The nanobody covered a largely helical surface of its target, a MafI family immunity protein from Escherichia. Exposed aromatic side chains lay toward one end of that surface and leucines toward the other, with acidic residues around both.

Target sequence: MMTTATGIELKEFGENFHDRLSEDELNYALSYIDFGEEPLAFEILCDYICENDLVITKSEYEHLCSF

Starting nanobody: QVQLVESGGGPVEAGGSLRLSCAASGRTSSTDLFAWFRQAPGKEREFLSVLMWDHGPTSIADSVKGRFTMSRDPAKITVYLQMNGLKPEDTAVYYCAAGKANYGTSSYSESQYDDWGQGTQVTVSS

Structure prediction before any mutation:
Amino acid sequence: MMTTATGIELKEFGENFHDRLSEDELNYALSYIDFGEEPLAFEILCDYICENDLVITKSEYEHLCSF
Amino acid sequence: QVQLVESGGGPVEAGGSLRLSCAASGRTSSTDLFAWFRQAPGKEREFLSVLMWDHGPTSIADSVKGRFTMSRDPAKITVYLQMNGLKPEDTAVYYCAAGKANYGTSSYSESQYDDWGQGTQVTVSS
């Protein structure tokens, strides 16, 4: 499987949320990377963060803004 | 468990077109991915395409890109494989597969898919 640099970073970012998002949520969102849909995967993760009212670190916020 | 029934295969002349259908029954919200594979006589099963059911994006194997396209009908819970420009080397049994998304496993791999149809034969004559 060939994954873009953005796709690799997004998977790594999403993996930081294993204790704040369910396995099903992460699998669903991050699987879009195989379809070249990194922007959609990012949008879904952001939606989950908002829907679950997650508290994120400053580092995580800065990482989100970089995508 | 998703039950998958392929149809639409058969004999076709080289250069012709076919549309395969895969009707899914028993689909739940945990069924995220649908895929097409094929197996020619004496060869290993080959990935062709995958579709993520929600929103419907697809990924197509390079070997058939430009000739094959995958699509879905949400109302019928059915996925399709449109095959154009068929060649004798496309002769194979075509399989539909379904699975739950797992980003740690390639969507192109057989191991991603838990449920498989029995296949439909496509035979392309020269």

Residues are numbered sequentially along each chain, not by an antibody scheme. At the start, the binder's CDR2 loop lay against target Tyr28, Tyr32 and Phe35, while CDR3 reached Leu26, Leu30 and Asp34. All structures and binding effects described here came from computation, not experiment.

## Candidate 1: positions 55 and 58

Changing binder histidine 55 to phenylalanine and threonine 58 to methionine weakened predicted binding. His55 had only grazed target Tyr28, Tyr32 and Leu40, and Thr58 had grazed Phe35. Larger hydrophobic groups might have filled those gaps, but the candidate could not be placed reliably, leaving the cause unclear.

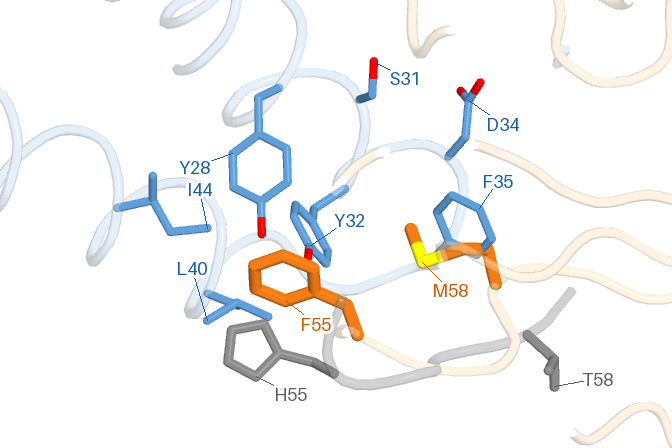
Histidine 55 to phenylalanine and threonine 58 to methionine, overlaid on the earlier pose near target Tyr32 and Phe35, with old side chains gray, new ones orange and target residues blue. Throughout, dashed lines are the polar contacts of just the one model drawn; the description keeps to bonds found in a majority of the models.

## Candidate 2: positions 50 and 107

Valine 50 to methionine with serine 107 to tyrosine gave a predicted loss. Val50 had rested against target Phe35, and Ser107 had hydrogen-bonded to target Asp34. No dependable pose emerged. Either bulkier side chain may have crowded this patch.

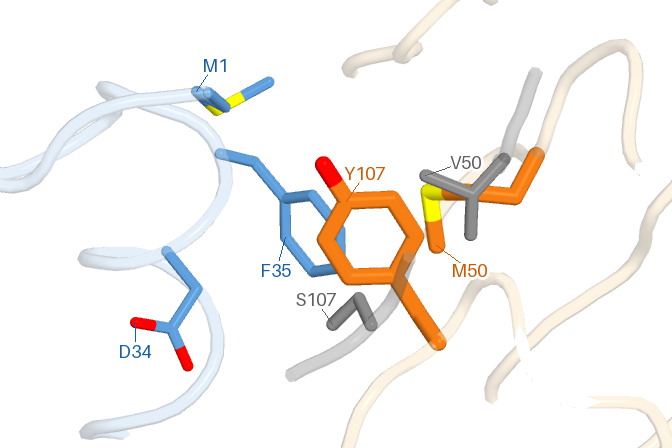
Valine 50 to methionine and serine 107 to tyrosine, beside target Asp34 and Phe35.

## Candidate 3: position 103

Tyrosine 103 to leucine left predicted binding essentially unchanged. The tyrosine had lain across target Glu15, Leu26, Asn27 and Leu30 and hydrogen-bonded to His18. Leucine kept the packing on Asn27 and Leu30 and added a backbone hydrogen bond to Asn27. Elsewhere, binder Ser107 released target Asp34, while binder His55 and Ser59 met target Tyr32 and Met1, respectively. These shifts may have canceled out, and the starting design remained the current lead.

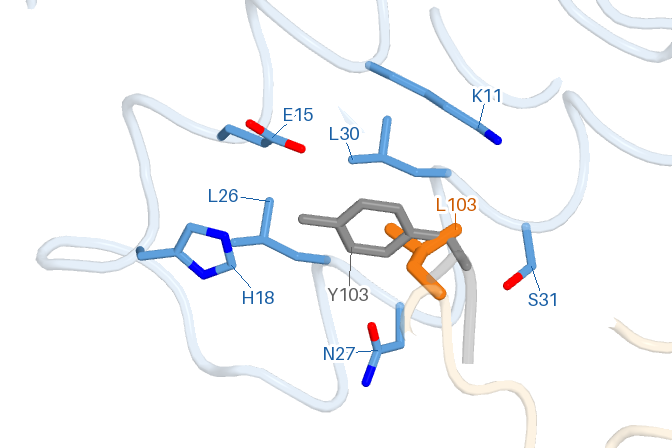
Tyrosine 103 to leucine, among target Glu15, His18, Leu26, Asn27 and Leu30.

## Candidate 4: positions 101 and 104

With alanine 101 changed to proline and glycine 104 to arginine, predicted binding was stronger. Ala101 had hardly reached the target, whereas proline packed against target Asn27 and formed a backbone hydrogen bond with it. Gly104 had lacked a stable partner, and arginine formed a salt bridge with target Glu23. Proline may also have stiffened the loop.

Binder Thr31 gained contact with target Tyr28, and binder Ser59 bonded to the backbone of target Asp34, although CDR2 lost some contact with Tyr28 and Tyr32. Both substitutions entered the current lead, their separate contributions unresolved.

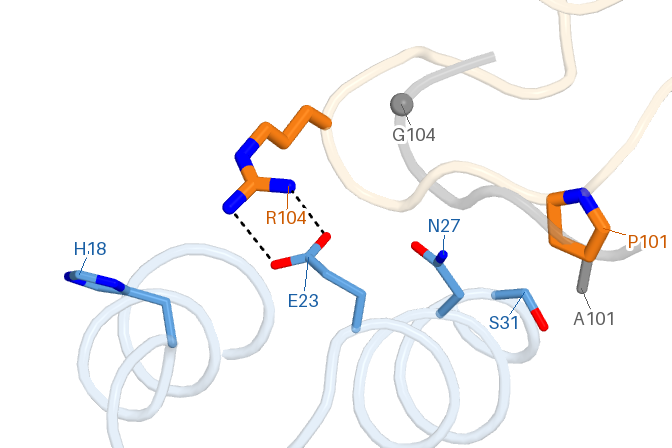
Alanine 101 to proline and glycine 104 to arginine, near target Glu23 and Asn27.

## Candidate 5: position 104

Arginine 104 to phenylalanine produced a predicted loss. The salt bridge with target Glu23 disappeared, the ring merely brushed Glu15, and binder Thr31 left target Tyr28. This acidic edge apparently suited a positive charge better than a hydrophobic ring, and Arg104 stayed.

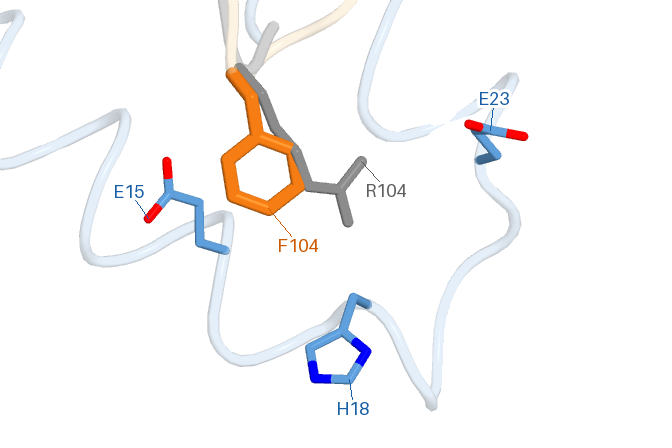
Arginine 104 to phenylalanine, near target Glu15, His18 and Glu23.

## Candidate 6: position 50

Predicted binding was weaker after valine 50 was changed to tryptophan. Valine had packed against target Phe35, but the tryptophan candidate had no reliable pose. The space beside Phe35 was probably too tight for so large a ring.

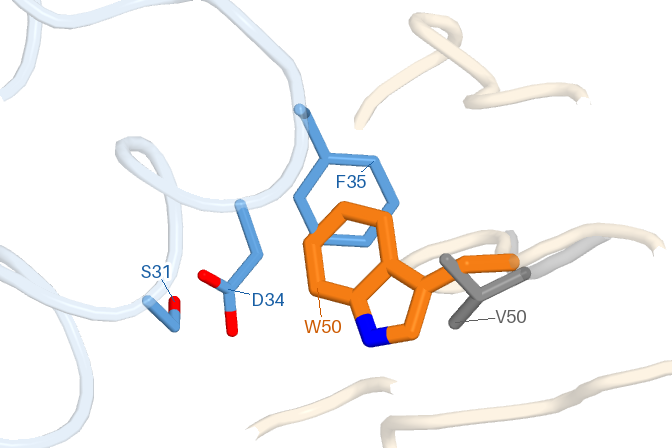
Valine 50 to tryptophan, overlaid on the earlier pose near target Ser31, Asp34 and Phe35.

## Candidate 7: positions 57, 103, 104 and 106

Proline 57 to lysine, tyrosine 103 to isoleucine, arginine 104 to lysine and serine 106 to methionine together caused a large predicted loss. The original residues had supplied, respectively, packing on target Phe35, packing around Leu26 and Leu30, the Glu23 salt bridge and a glancing touch on Asp34. Lysine preserved the charge at 104, but without a trustworthy pose the loss could not be traced to any one substitution.

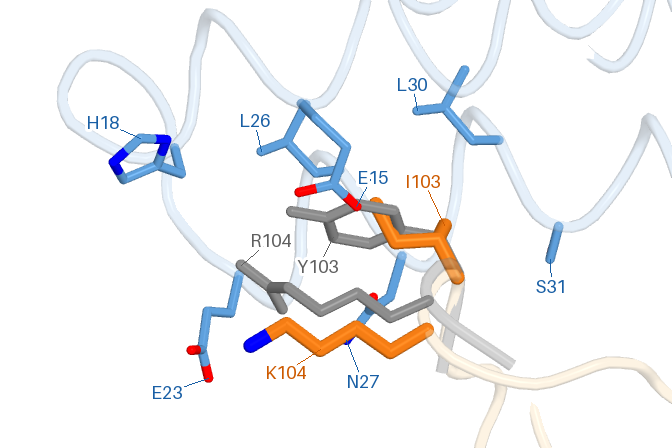
Tyrosine 103 to isoleucine and arginine 104 to lysine, near target Glu15, Glu23, Leu26 and Leu30.

## Candidate 8: position 103

Tyrosine 103 to phenylalanine brought a predicted gain. The ring retained its contacts with target Glu15, Leu26, Asn27 and Leu30, and the residue now also met Lys11 through packing and a backbone hydrogen bond. Binder Arg104 extended its salt bridging to target Glu15, and binder Met52 reached target Tyr28. Removing the hydroxyl perhaps let the ring settle better against the leucines and the aliphatic stem of Lys11. Phe103 joined the current lead.

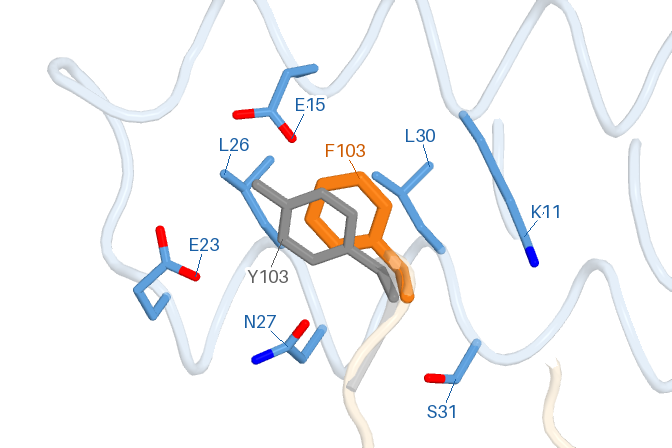
Tyrosine 103 to phenylalanine, among target Lys11, Glu15, Leu26, Asn27 and Leu30.

## Candidate 9: position 102

Asparagine 102 to serine weakened predicted binding. Both residues only skimmed target Asn27 and Ser31, so the contacts offered no explanation. Asparagine, which was retained, may have helped shape the loop.

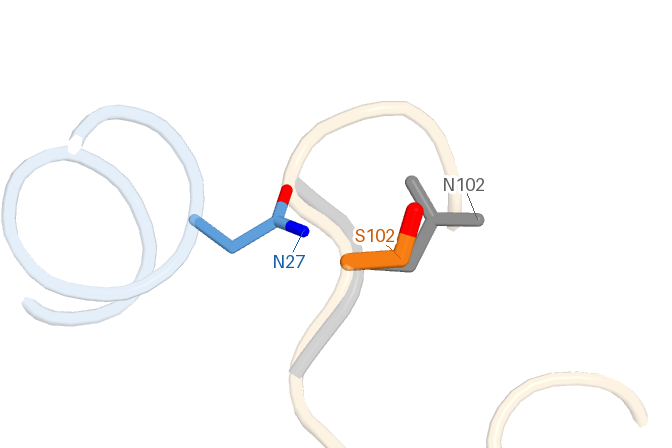
Asparagine 102 to serine, beside target Asn27.

## Candidate 10: position 103

A predicted loss followed the substitution of phenylalanine 103 to tryptophan. The larger ring still covered target Glu15, Leu26, Asn27 and Leu30, but the packing and hydrogen bond with Lys11 vanished, as did the contact between binder Met52 and target Tyr28. The extra bulk seemed to spoil the fit, and Phe103 stayed.

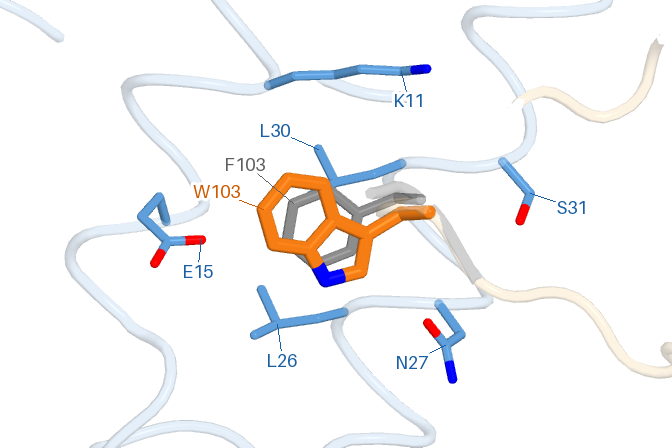
Phenylalanine 103 to tryptophan, among target Lys11, Glu15, Leu26 and Leu30.

## Candidate 11: positions 59 and 103

Serine 59 to aspartate with phenylalanine 103 to tyrosine made predicted binding much weaker. Ser59 had bonded to the backbone of target Asp34 and packed against Phe35, while aspartate scarcely reached either. Tyr103 hydrogen-bonded to target Glu15 but lost the backbone bond to Lys11, and binder Asp54 regained a backbone bond to target Tyr32. Restoring tyrosine undid an earlier predicted gain, and placing a carboxylate near target Asp34 plausibly added charge repulsion.

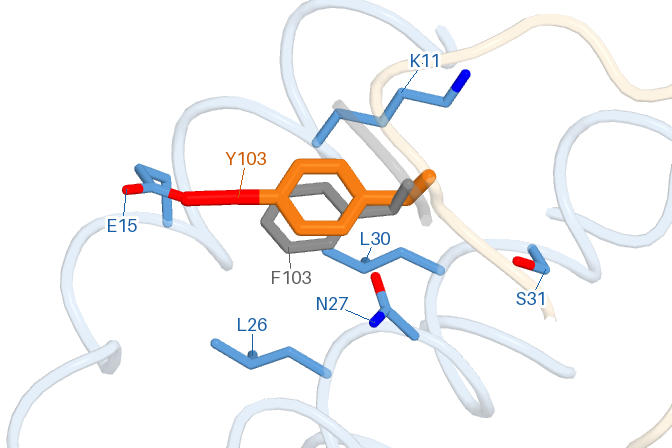
Phenylalanine 103 to tyrosine, near target Lys11, Glu15, Asn27 and Leu30.

## Candidate 12: position 108

Tyrosine 108 to phenylalanine made no appreciable difference to predicted binding. Both rings packed against target Met1, Met2 and Asp34, but phenylalanine could not hydrogen-bond to the Asp34 backbone. That bond apparently contributed little. The current lead kept tyrosine.

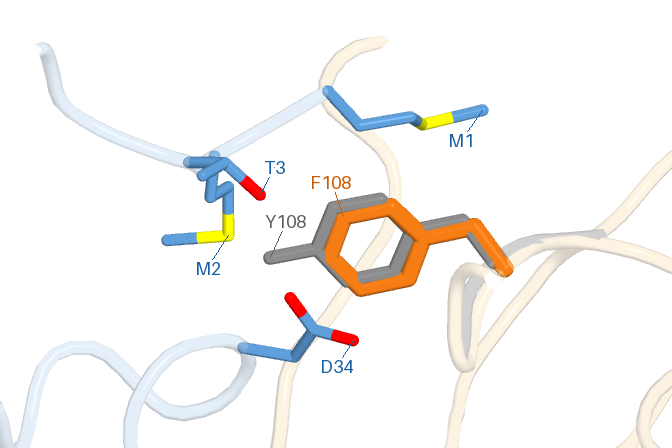
Tyrosine 108 to phenylalanine, beside target Met1, Met2 and Asp34.

## Candidate 13: position 108

Changing tyrosine 108 to tryptophan strengthened predicted binding. Tryptophan also gave up the bond to the target's Asp34 backbone, but it kept the packing on Met1, Met2 and Asp34 and extended it to Thr3. Binder Phe47, in the framework, now met target Met1 too. The target's N-terminus seemed to reward a broader ring, and Trp108 entered the current lead.

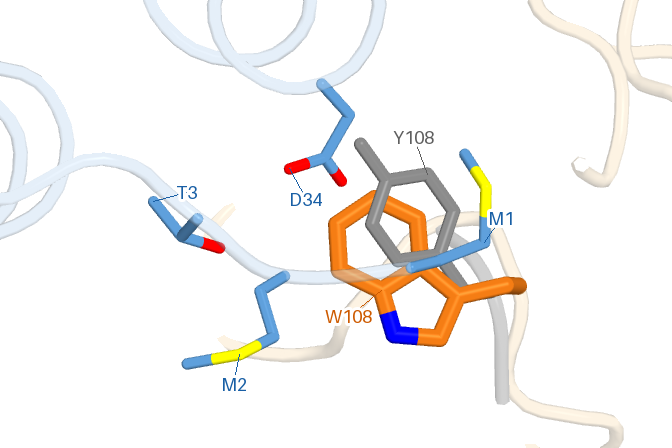
Tyrosine 108 to tryptophan, beside target Met1, Met2, Thr3 and Asp34.

## Candidate 14: positions 50, 101, 103 and 104

Valine 50 to isoleucine, proline 101 to leucine, phenylalanine 103 to glutamate and arginine 104 to isoleucine resulted in a large predicted loss. These positions had engaged target Phe35, Asn27, the leucine patch and the Glu15/Glu23 pair, respectively. No credible pose remained. Adding a negative charge and removing a positive one beside target glutamates was a likely contributor, though no substitution was isolated.

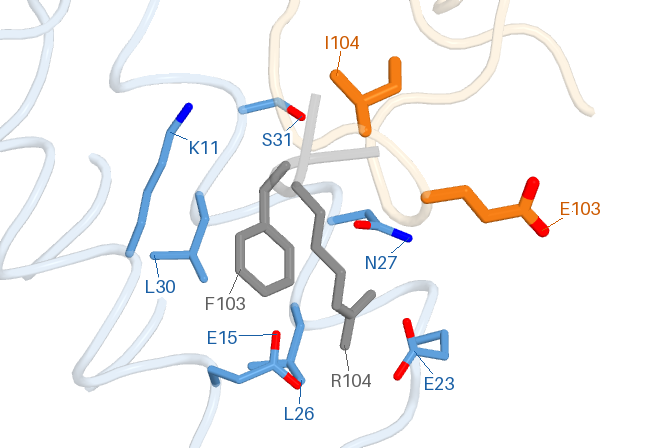
Phenylalanine 103 to glutamate and arginine 104 to isoleucine, overlaid on the earlier pose near target Glu15, Glu23 and Leu30.

## Candidate 15: position 107

Predicted binding held about level with serine 107 to valine. Valine lost the hydroxyl's hydrogen bond to target Asp34 but preserved the backbone bond and the packing, suggesting that the hydroxyl was dispensable. The current lead was unchanged.

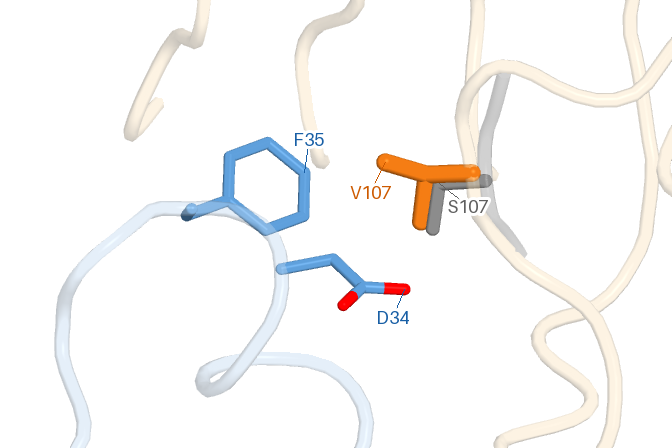
Serine 107 to valine, beside target Asp34 and Phe35.

## Candidate 16: positions 54, 55, 57 and 107

Aspartate 54 to serine, histidine 55 to serine, proline 57 to valine and serine 107 to valine together yielded a predicted gain. Ser54 preserved the hydrogen bond to target Tyr28, and Ser55 bonded to target Tyr32, which histidine had only brushed. Val57 packed against target Tyr32 and Glu37, where proline had met Phe35. Val107 again lost the hydroxyl's bond to target Asp34, but now also touched Phe35.

Binder Ser59 bonded to the backbone of target Phe35, while binder Thr31 and Met52 lost contact with target Tyr28 and Ser31, respectively. Because Val107 alone had been neutral, the gain probably involved the CDR2 substitutions, individually or in combination. All four were kept.

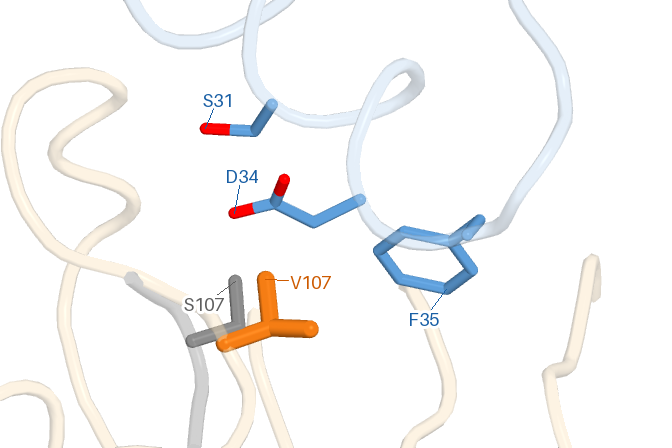
Serine 107 to valine, near target Ser31, Asp34 and Phe35.

## The resulting design

Candidate 16 was the best overall, with a confidently modelled interface and far stronger predicted binding than the start. It carried Ser54, Ser55, Val57, Pro101, Phe103, Arg104, Val107 and Trp108 as substitutions.

Final nanobody: QVQLVESGGGPVEAGGSLRLSCAASGRTSSTDLFAWFRQAPGKEREFLSVLMWSSGVTSIADSVKGRFTMSRDPAKITVYLQMNGLKPEDTAVYYCAAGKPNFRTSVWSESQYDDWGQGTQVTVSS

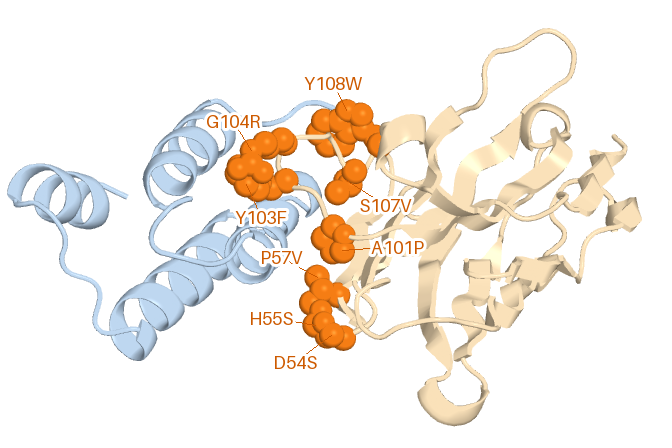
The final complex, with the target pale blue, the binder pale orange and side chains that differ from the start as orange spheres.

## What the target wanted

In CDR3, the predictions favored phenylalanine at binder position 103, against target Lys11, Leu26, Asn27 and Leu30, over either tyrosine or tryptophan. They favored arginine at 104, facing target Glu15 and Glu23, and a broad tryptophan ring at 108, against the target's N-terminal methionines. Binder Pro101, introduced only alongside Arg104, sat against target Asn27. Asparagine was preferred to serine at 102, while either serine or valine served at 107.

Around target Tyr28, Tyr32 and Phe35, the favored binder combined hydrophobic packing from Leu33, Val50, Met52 and Val57 with hydrogen bonds from small serines at 54, 55 and 59.

The predictions argued against tryptophan at binder position 50 and against trading the charge at 104 for a hydrophobic ring. Less certainly, since the evidence came from combined substitutions, they discouraged other enlargements at 50 and acidic side chains at 59 or 103, close to the target's own carboxylates.